The target is an archease domain-containing protein from a Micrarchaeota archaeon, with the sequence: MLKKSFFHFSSMYRYLEHTADELLEVQAETFSDALHDAVLGSFELIGKGENEETDFEVEVHSPTLKDLVVDLLQQVVAQCEIREVSPVGVTVLEVNEDEPMARALIRGQNAVPPNEIKAVTYHLLKVEQKEGDWHFNILFDV

The starting design is a 91-residue minibinder, with the sequence: MLEELYEELKELGADDVEEIYDLYQRFGKALRRSGDRNARLVYLALRQYLHMARKAEKEGYEDEDYERSLRSALNRAKKYIREYVEEQRRR

Predicted complex (target, then binder):
Amino acid sequence: MLKKSFFHFSSMYRYLEHTADELLEVQAETFSDALHDAVLGSFELIGKGENEETDFEVEVHSPTLKDLVVDLLQQVVAQCEIREVSPVGVTVLEVNEDEPMARALIRGQNAVPPNEIKAVTYHLLKVEQKEGDWHFNILFDV
Amino acid sequence: MLEELYEELKELGADDVEEIYDLYQRFGKALRRSGDRNARLVYLALRQYLHMARKAEKEGYEDEDYERSLRSALNRAKKYIREYVEEQRRR
Repeated sequence: MLKKSFFHFSSMYRYLEHTADELLEVQAETFSDALHDAVLGSFELIGKGENEETDFEVEVHSPTLKDLVVDLLQQVVAQCEIREVSPVGVTVLEVNEDEPMARALIRGQNAVPPNEIKAVTYHLLKVEQKEGDWHFNILFDV
Repeated sequence: MLEELYEELKELGADDVEEIYDLYQRFGKALRRSGDRNARLVYLALRQYLHMARKAEKEGYEDEDYERSLRSALNRAKKYIREYVEEQRRR
């Protein structure tokens, strides 16, 4: 969806800023693979780098798997912003589904991400296992 | 000093939008410009909270998922400011 915001001069009309929402769907055989794919999906939204010049780890501990998915994505997005890294790849280093936690290595380019994710939300959030596969739906406010 | 932010923020809930906005206005530049990552993470969490709060008000959202999202952002801000203050007290 194309986001548009303009001001025409004062007397005729005005376009308001419109924030597009992006719904990411993920399906994978394991929870770890689903996390990996969700993180890669977030890179598409903030703008992928072109090379892997740097890396950093993120580690999150959460009370539920739904919380874990949101917390990991939120941490990845936040860390890319404050470190000024345009991400390229991710390696999920560790996952515990019972005492929910995840540790991941983010690799990327030393460049300010060109796009912004304003929020990772619980709205329309789905984290569930069906017939052995994991299914995530994650709504990003961009 | 960001200890004042911690003391005020820890008492607030997700419905305290005006109070949280006031804290953001008073401390936002210091948080954003800090050399400390936890302080910058507080800035981002408060920014996200206020963004979602404005969107919820403007669009009339009352669903539980939006309330959950606001609480999540506020709790992250509380966590990061607490960690920042605890780290400073150790110095």

The site has two parts: a helical stretch of the target running from Asp67 to Ile82, and neighbouring strands and loops that include Asp21, residues 116 to 124 and Asp141. Several acidic side chains lie among nonpolar surfaces such as Ala78, Ile82, Ala119 and the ring of Tyr122. The binder meets this site mainly with helices 3 and 4.

All structures and effects described here are computed, not measured. Each variant is made from, and compared with, the best design so far, called the parent.

## Variant 1: R37V

The R37V variant is predicted to bind about as strongly as the parent. Arg37, in binder helix 3, rests against target Ile82 and Arg83, bringing two positive charges close together. Valine removes that pairing but also gives up the packing, and only grazes target Gln79. The two effects may cancel, and the change is not kept.

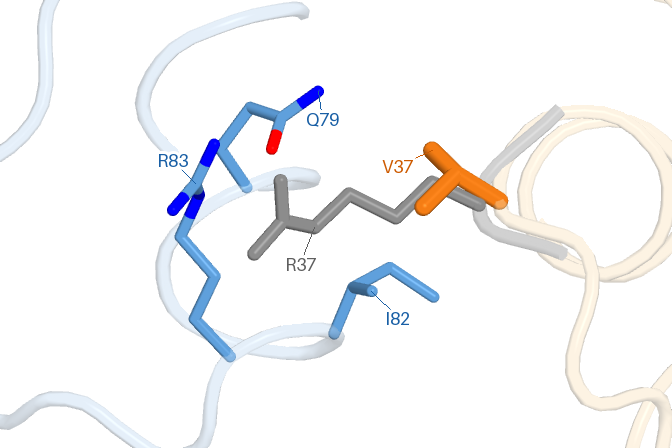
R37V with target Gln79, Ile82 and Arg83, showing the old side chain in gray, the new one in orange and target residues in blue. Throughout, dashed lines are the polar contacts of just the one model drawn; some don't hold up in repeat predictions, and the text doesn't count them.

## Variant 2: R76F

In silico, R76F should raise affinity for the target. Arg76, in binder helix 4, lies against target Gln74 alone, whereas phenylalanine reaches Asp71, Gln74 and Gln75. Binder Leu41 also gains contact with target Ala78, and binder Gln48 with target Ala119. A rigid ring plausibly covers this face of the target helix better than a flexible, charged chain does. The variant becomes the parent.

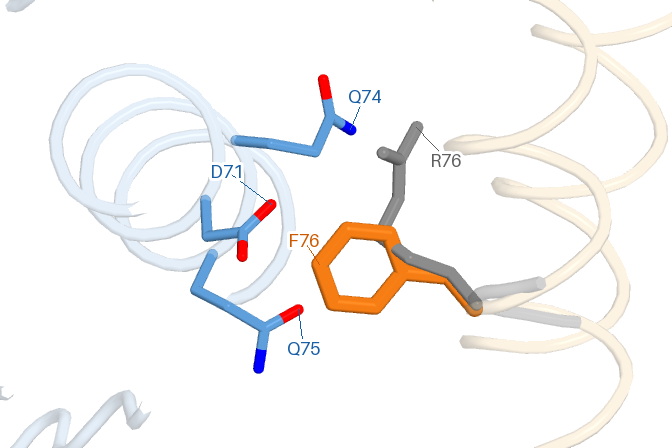
R76F with target Asp71, Gln74 and Gln75.

## Variant 3: R37K, Q48T and D63H

Given R37K, Q48T and D63H, predicted binding stays roughly level. Binder Lys37 retains both the packing of arginine and its closeness to the like charge of target Arg83. Further along helix 3, Thr48 trades a hydrogen bond to target Gln74 for one to the backbone of Lys118, while still touching Ala119. In the binder loop, Asp63 by now only brushes target His123, and His63 has no lasting partner.

Binder Arg40 also meets target Ile82, and binder Ser72 hydrogen-bonds to target Asp71, but the rearrangement brings no net gain and the parent stands.

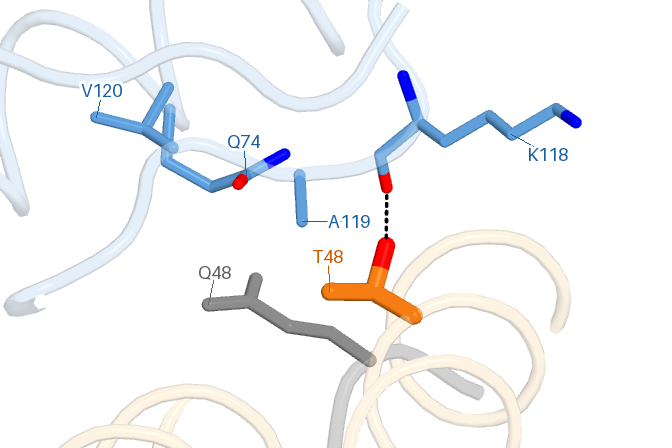
Q48T with target Gln74, Lys118, Ala119 and Val120.

## Variant 4: S72F

The modelled interface with S72F is better than that of the parent. Ser72, in binder helix 4, scarcely reaches target Asp71 and Tyr122. Phenylalanine packs against both, and against Val70 and Gln74, so it probably helps this parent by filling space between the target helix and the Tyr122 loop. Binder Phe76 loses its contact with target Asp71, while binder Arg40 gains one with Ile82. The change is carried forward.

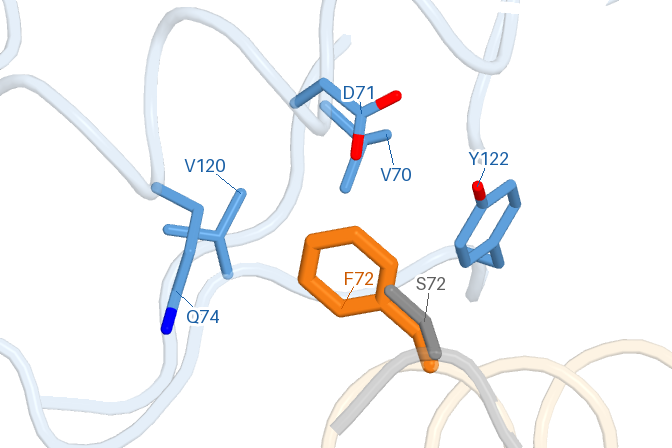
S72F with target Val70, Asp71, Gln74, Val120 and Tyr122.

## Variant 5: R37E, L44S and F72D

The computed verdict on R37E, L44S and F72D is that they strongly destabilize binding. No reliable bound arrangement emerges, so any explanation rests on the parent. There, binder Arg37 touches target Ile82 and Arg83, binder Leu44 covers target Ala78, Glu81 and Ile82, and binder Phe72 spans helix and loop. Ser44 and Asp72 remove nonpolar surface, and Asp72 would put a negative charge beside target Asp71. The individual effects cannot be separated, and all three changes are dropped.

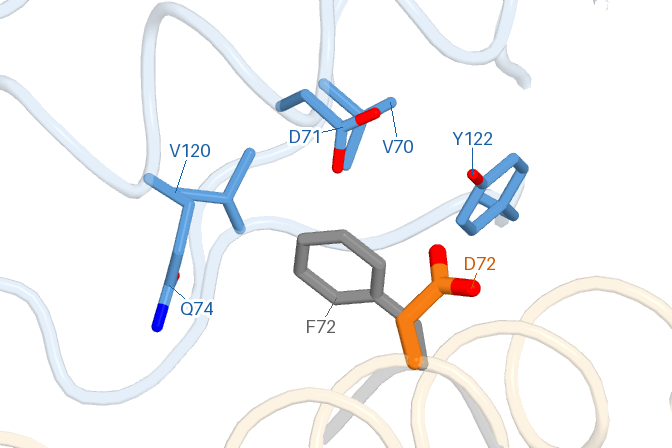
F72D laid onto the parent's pose, with target Val70, Asp71, Gln74, Val120 and Tyr122.

## Variant 6: R37P and Y61L

The variant with R37P and Y61L is expected to bind more strongly. Binder Pro37 only skims target Ile82 and no longer sets a positive charge near Arg83. Position 61, in a binder loop, has no persistent target contact as either tyrosine or leucine. Since valine also removes the charge at position 37 without benefit, the contacts do not explain the gain, which might arise from the binder's own conformation. Both changes enter the parent.

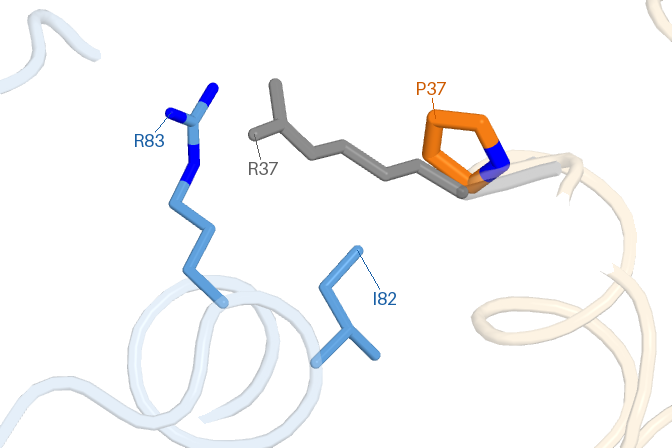
R37P with target Ile82 and Arg83.

## Variant 7: M52H and D65P

In silico, M52H with D65P should lower affinity sharply. In binder helix 3, position 52 shifts its contact from target Ala119 to Thr121. In helix 4, Pro65 lies against target Tyr122 and His123, just as Asp65 does. These small differences do not account for so large a loss. Proline, lacking a backbone amide hydrogen, may disturb the beginning of helix 4, but it is not tested alone. The variant is discarded.

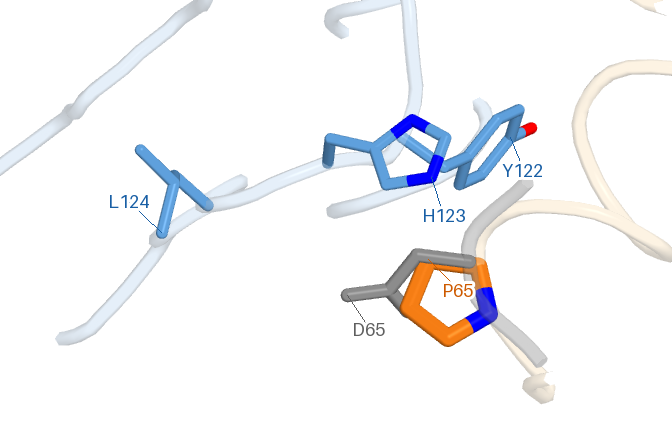
D65P with target Tyr122, His123 and Leu124.

## Variant 8: D63V and R68I

With D63V and R68I, predicted binding drops steeply, and the binder cannot be placed with confidence. In the parent, loop residue Asp63 makes only glancing contact with target His123, while Arg68 of helix 4 forms a salt bridge with target Asp67 and leans on Tyr122. Both replacements are nonpolar and branched near the backbone, which could unsettle the loop and helix. The loss therefore cannot be assigned to the salt bridge, and neither change is kept.

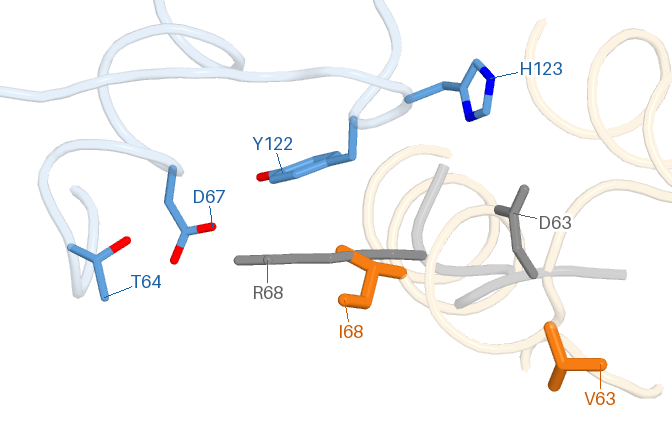
R68I and D63V with target Thr64, Asp67, Tyr122 and His123.

## Variant 9: R68Q, F76M and Y80R

The predicted interface for R68Q, F76M and Y80R is far worse than the parent's, with no dependable pose. Three contacts along binder helix 4 are altered at once: Arg68 with target Asp67 and Tyr122, Phe76 with target Gln74 and Gln75, and the hydrogen bond from Tyr80 to target Gln75. Exchanging two rings for flexible chains may loosen the fit, although no single change is isolated. The parent is retained.

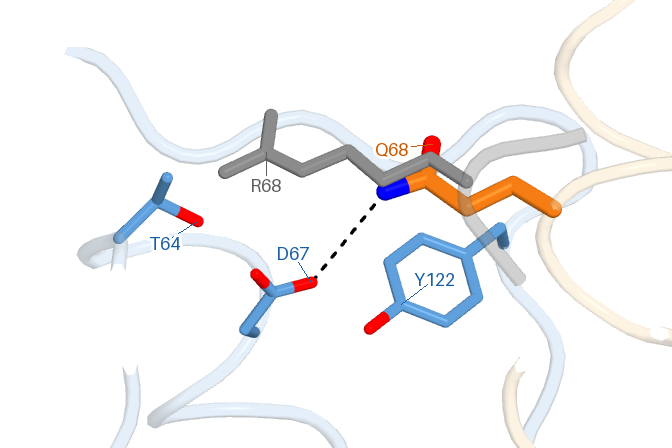
R68Q with target Thr64, Asp67 and Tyr122.

## Variant 10: R40I and D65Q

Together, R40I and D65Q are computed to be highly destabilizing for binding, and the binder's position becomes uncertain. In the parent, Arg40 of helix 3 packs against target Ile82 and hydrogen-bonds to its backbone, a bond that an isoleucine side chain cannot make. Binder Asp65 sits against target Tyr122 and His123. Both variants that replace Asp65 fare badly, which suggests a role for it, but each includes another change. The pair is rejected.

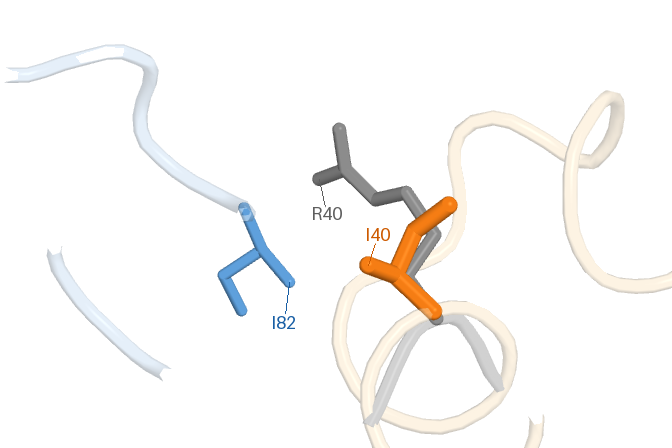
R40I laid onto the parent's pose, with target Ile82.

## Variant 11: R40K

The R40K variant is predicted to bind about as well as the parent. Binder Lys40 keeps the packing against target Ile82 but loses the hydrogen bond to its backbone. That bond thus appears dispensable, at least when a long, positively charged side chain remains. The parent keeps arginine.

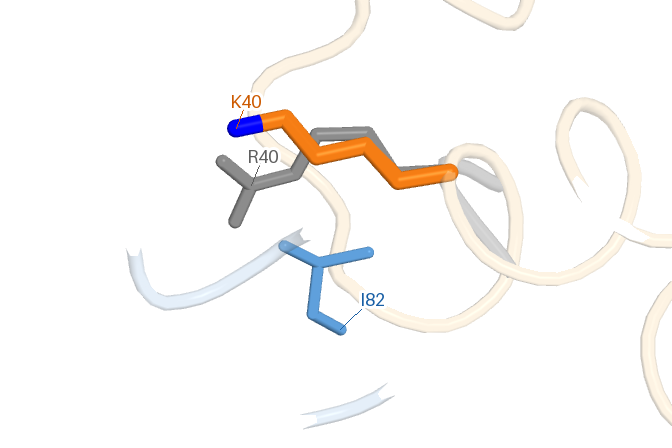
R40K with target Ile82.

## Variant 12: H51Y, F72L and F76M

In silico, H51Y, F72L and F76M should greatly reduce affinity, and no trustworthy complex results. In the parent, His51 of helix 3 fits against target Thr19, Lys118 and Asp141, hydrogen-bonding to the last. The larger tyrosine may not suit that spot, while leucine and methionine remove both phenylalanine rings from the target helix. Any of these could contribute, and none is carried forward.

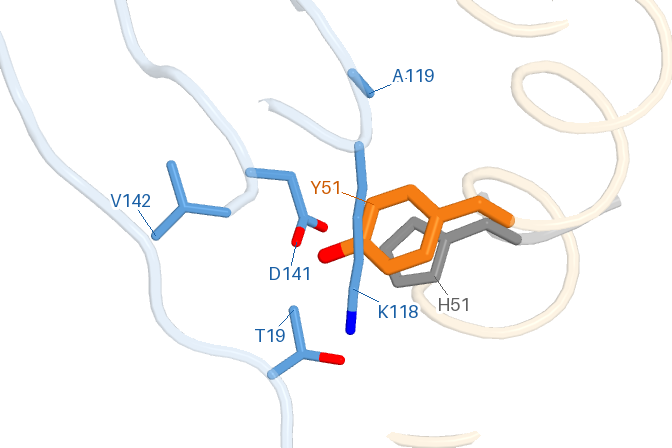
H51Y laid onto the parent's pose, with target Thr19, Lys118, Ala119, Asp141 and Val142.

## Variant 13: F72N

Given F72N alone, modelled binding falls by a wide margin. Binder Asn72 hydrogen-bonds to target Asp71 and still touches Tyr122, but the ring's packing against Val70 and Gln74 is gone. Binder Phe76 regains contact with target Asp71. In this parent, the new contacts apparently cannot replace the ring's broader hold on helix and loop, so phenylalanine stays.

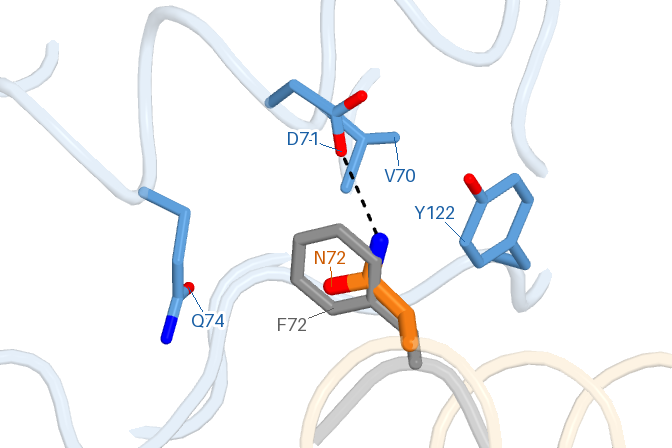
F72N with target Val70, Asp71, Gln74 and Tyr122.

## Variant 14: R33E, L44V and M52H

The computed interface for R33E, L44V and M52H improves on the parent's. Position 33, in binder helix 2, has no stable target contact before or after. Binder Val44 keeps target Ala78 but no longer reaches Glu81 or Ile82. Binder His52 touches target Thr121 as well as Ala119, while binder Gln48 loses its contact with Ala119.

These contacts do not single out a cause. They do accompany a gain in a design containing M52H, which points tentatively to D65P as the source of the loss in variant 7. All three changes are adopted.

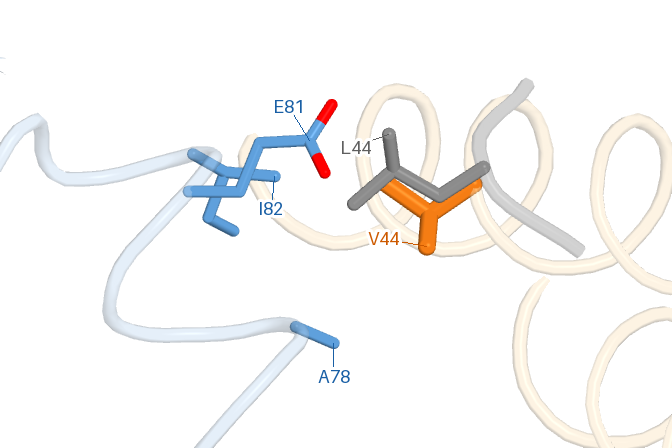
L44V with target Ala78, Glu81 and Ile82.

## Variant 15: F72N in the new parent

In the new parent, F72N is computed to be roughly neutral for binding. Binder Asn72 again lacks the ring's contact with target Val70, but now hydrogen-bonds to Asp71, Gln74 and Tyr122 while resting against Tyr122. Binder Phe76 also reaches target Ala78. This fuller polar network may link helix and loop as the ring does, which would explain why the same change costs so much more in variant 13. With no gain, Phe72 is retained.

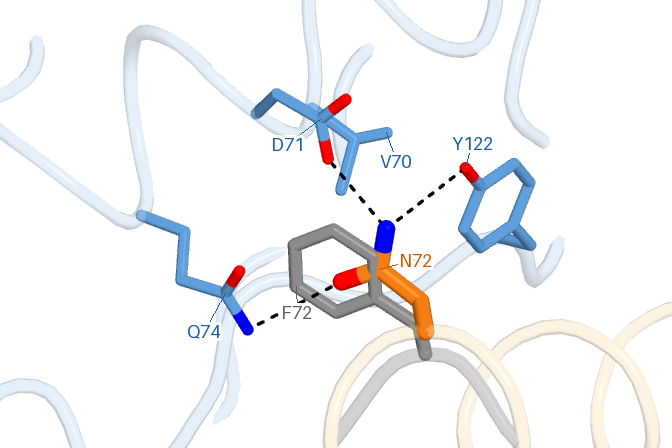
F72N with target Val70, Asp71, Gln74 and Tyr122.

## Variant 16: R68A

The R68A variant is expected to bind about as strongly as the parent. Binder Ala68 loses the salt bridge to target Asp67 but still touches Tyr122. The bridge seems to add little here, perhaps because water competes for both charges. The losses in variants 8 and 9 may therefore reflect the accompanying changes, the particular replacements or the earlier parent. Arg68 remains.

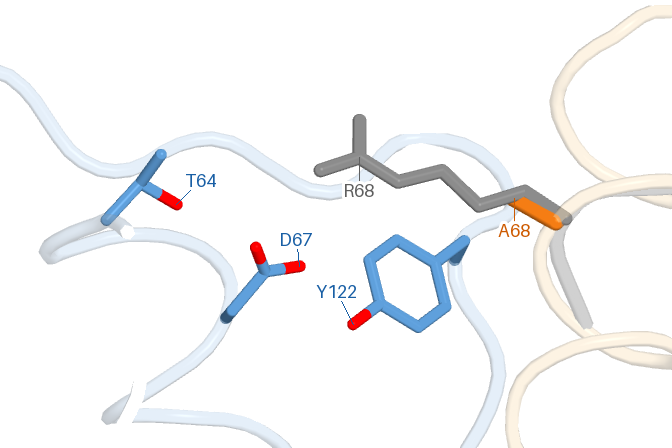
R68A with target Thr64, Asp67 and Tyr122.

## The resulting design

The best design overall is variant 14, which carries R33E, R37P, L44V, M52H, Y61L, S72F and R76F. Its interface is modelled with confidence, and its predicted binding is far better than that of the starting design.

Its sequence is: MLEELYEELKELGADDVEEIYDLYQRFGKALRESGDPNARLVYVALRQYLHHARKAEKEGLEDEDYERSLRFALNFAKKYIREYVEEQRRR

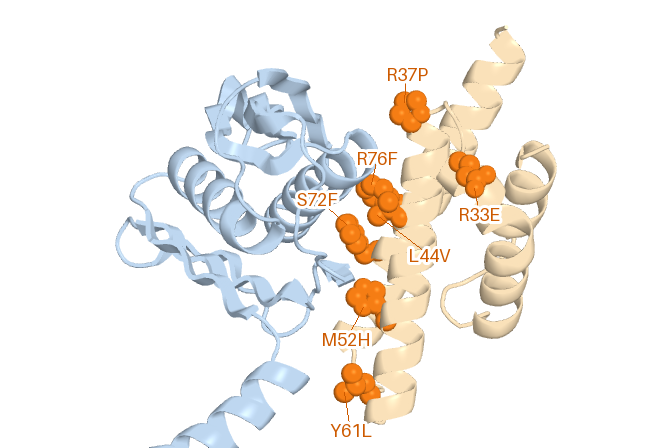
The whole final complex, with the target in pale blue, the binder in pale orange and side chains that differ from the start as orange spheres.

## What the target asks of a binder

The predictions most clearly favor aromatic side chains on binder helix 4, where two single changes each bring a gain. Phe76 covers target Gln74 and Gln75, and Phe72 joins target Val70, Asp71 and Gln74 to Tyr122. Asparagine matches the ring at position 72 only in the parent where it hydrogen-bonds to both helix and loop. Around these rings, binder Ser69 bonds to the backbone of target Tyr122, binder Tyr80 bonds to target Gln75, and binder Asp65 lies against target Tyr122 and His123.

On helix 3, the favored design sets nonpolar Leu41 and Val44 against the patch formed by target Ala78 and Ile82. Basic residues meet the target's acids: binder Arg47 pairs with Glu81 and Glu116, and binder Lys55 with Asp21 and Asp141. Between them, binder Gln48 and His51 hydrogen-bond to target Gln74 and Asp141 respectively, and binder His52 covers target Ala119 and Thr121. These roles come from the modelled structure, as none is tested by a single change. Binder position 40 accepts lysine as well as arginine, and position 68 tolerates alanine.

The predictions disfavor combinations that strip the rings from helix 4, put an acid at binder position 72 beside target Asp71, replace binder Asp65, or place branched nonpolar residues at binder positions 63 and 68. Each of these cautions rests on changes made in groups, and the cost of any one change can depend on the rest of the binder.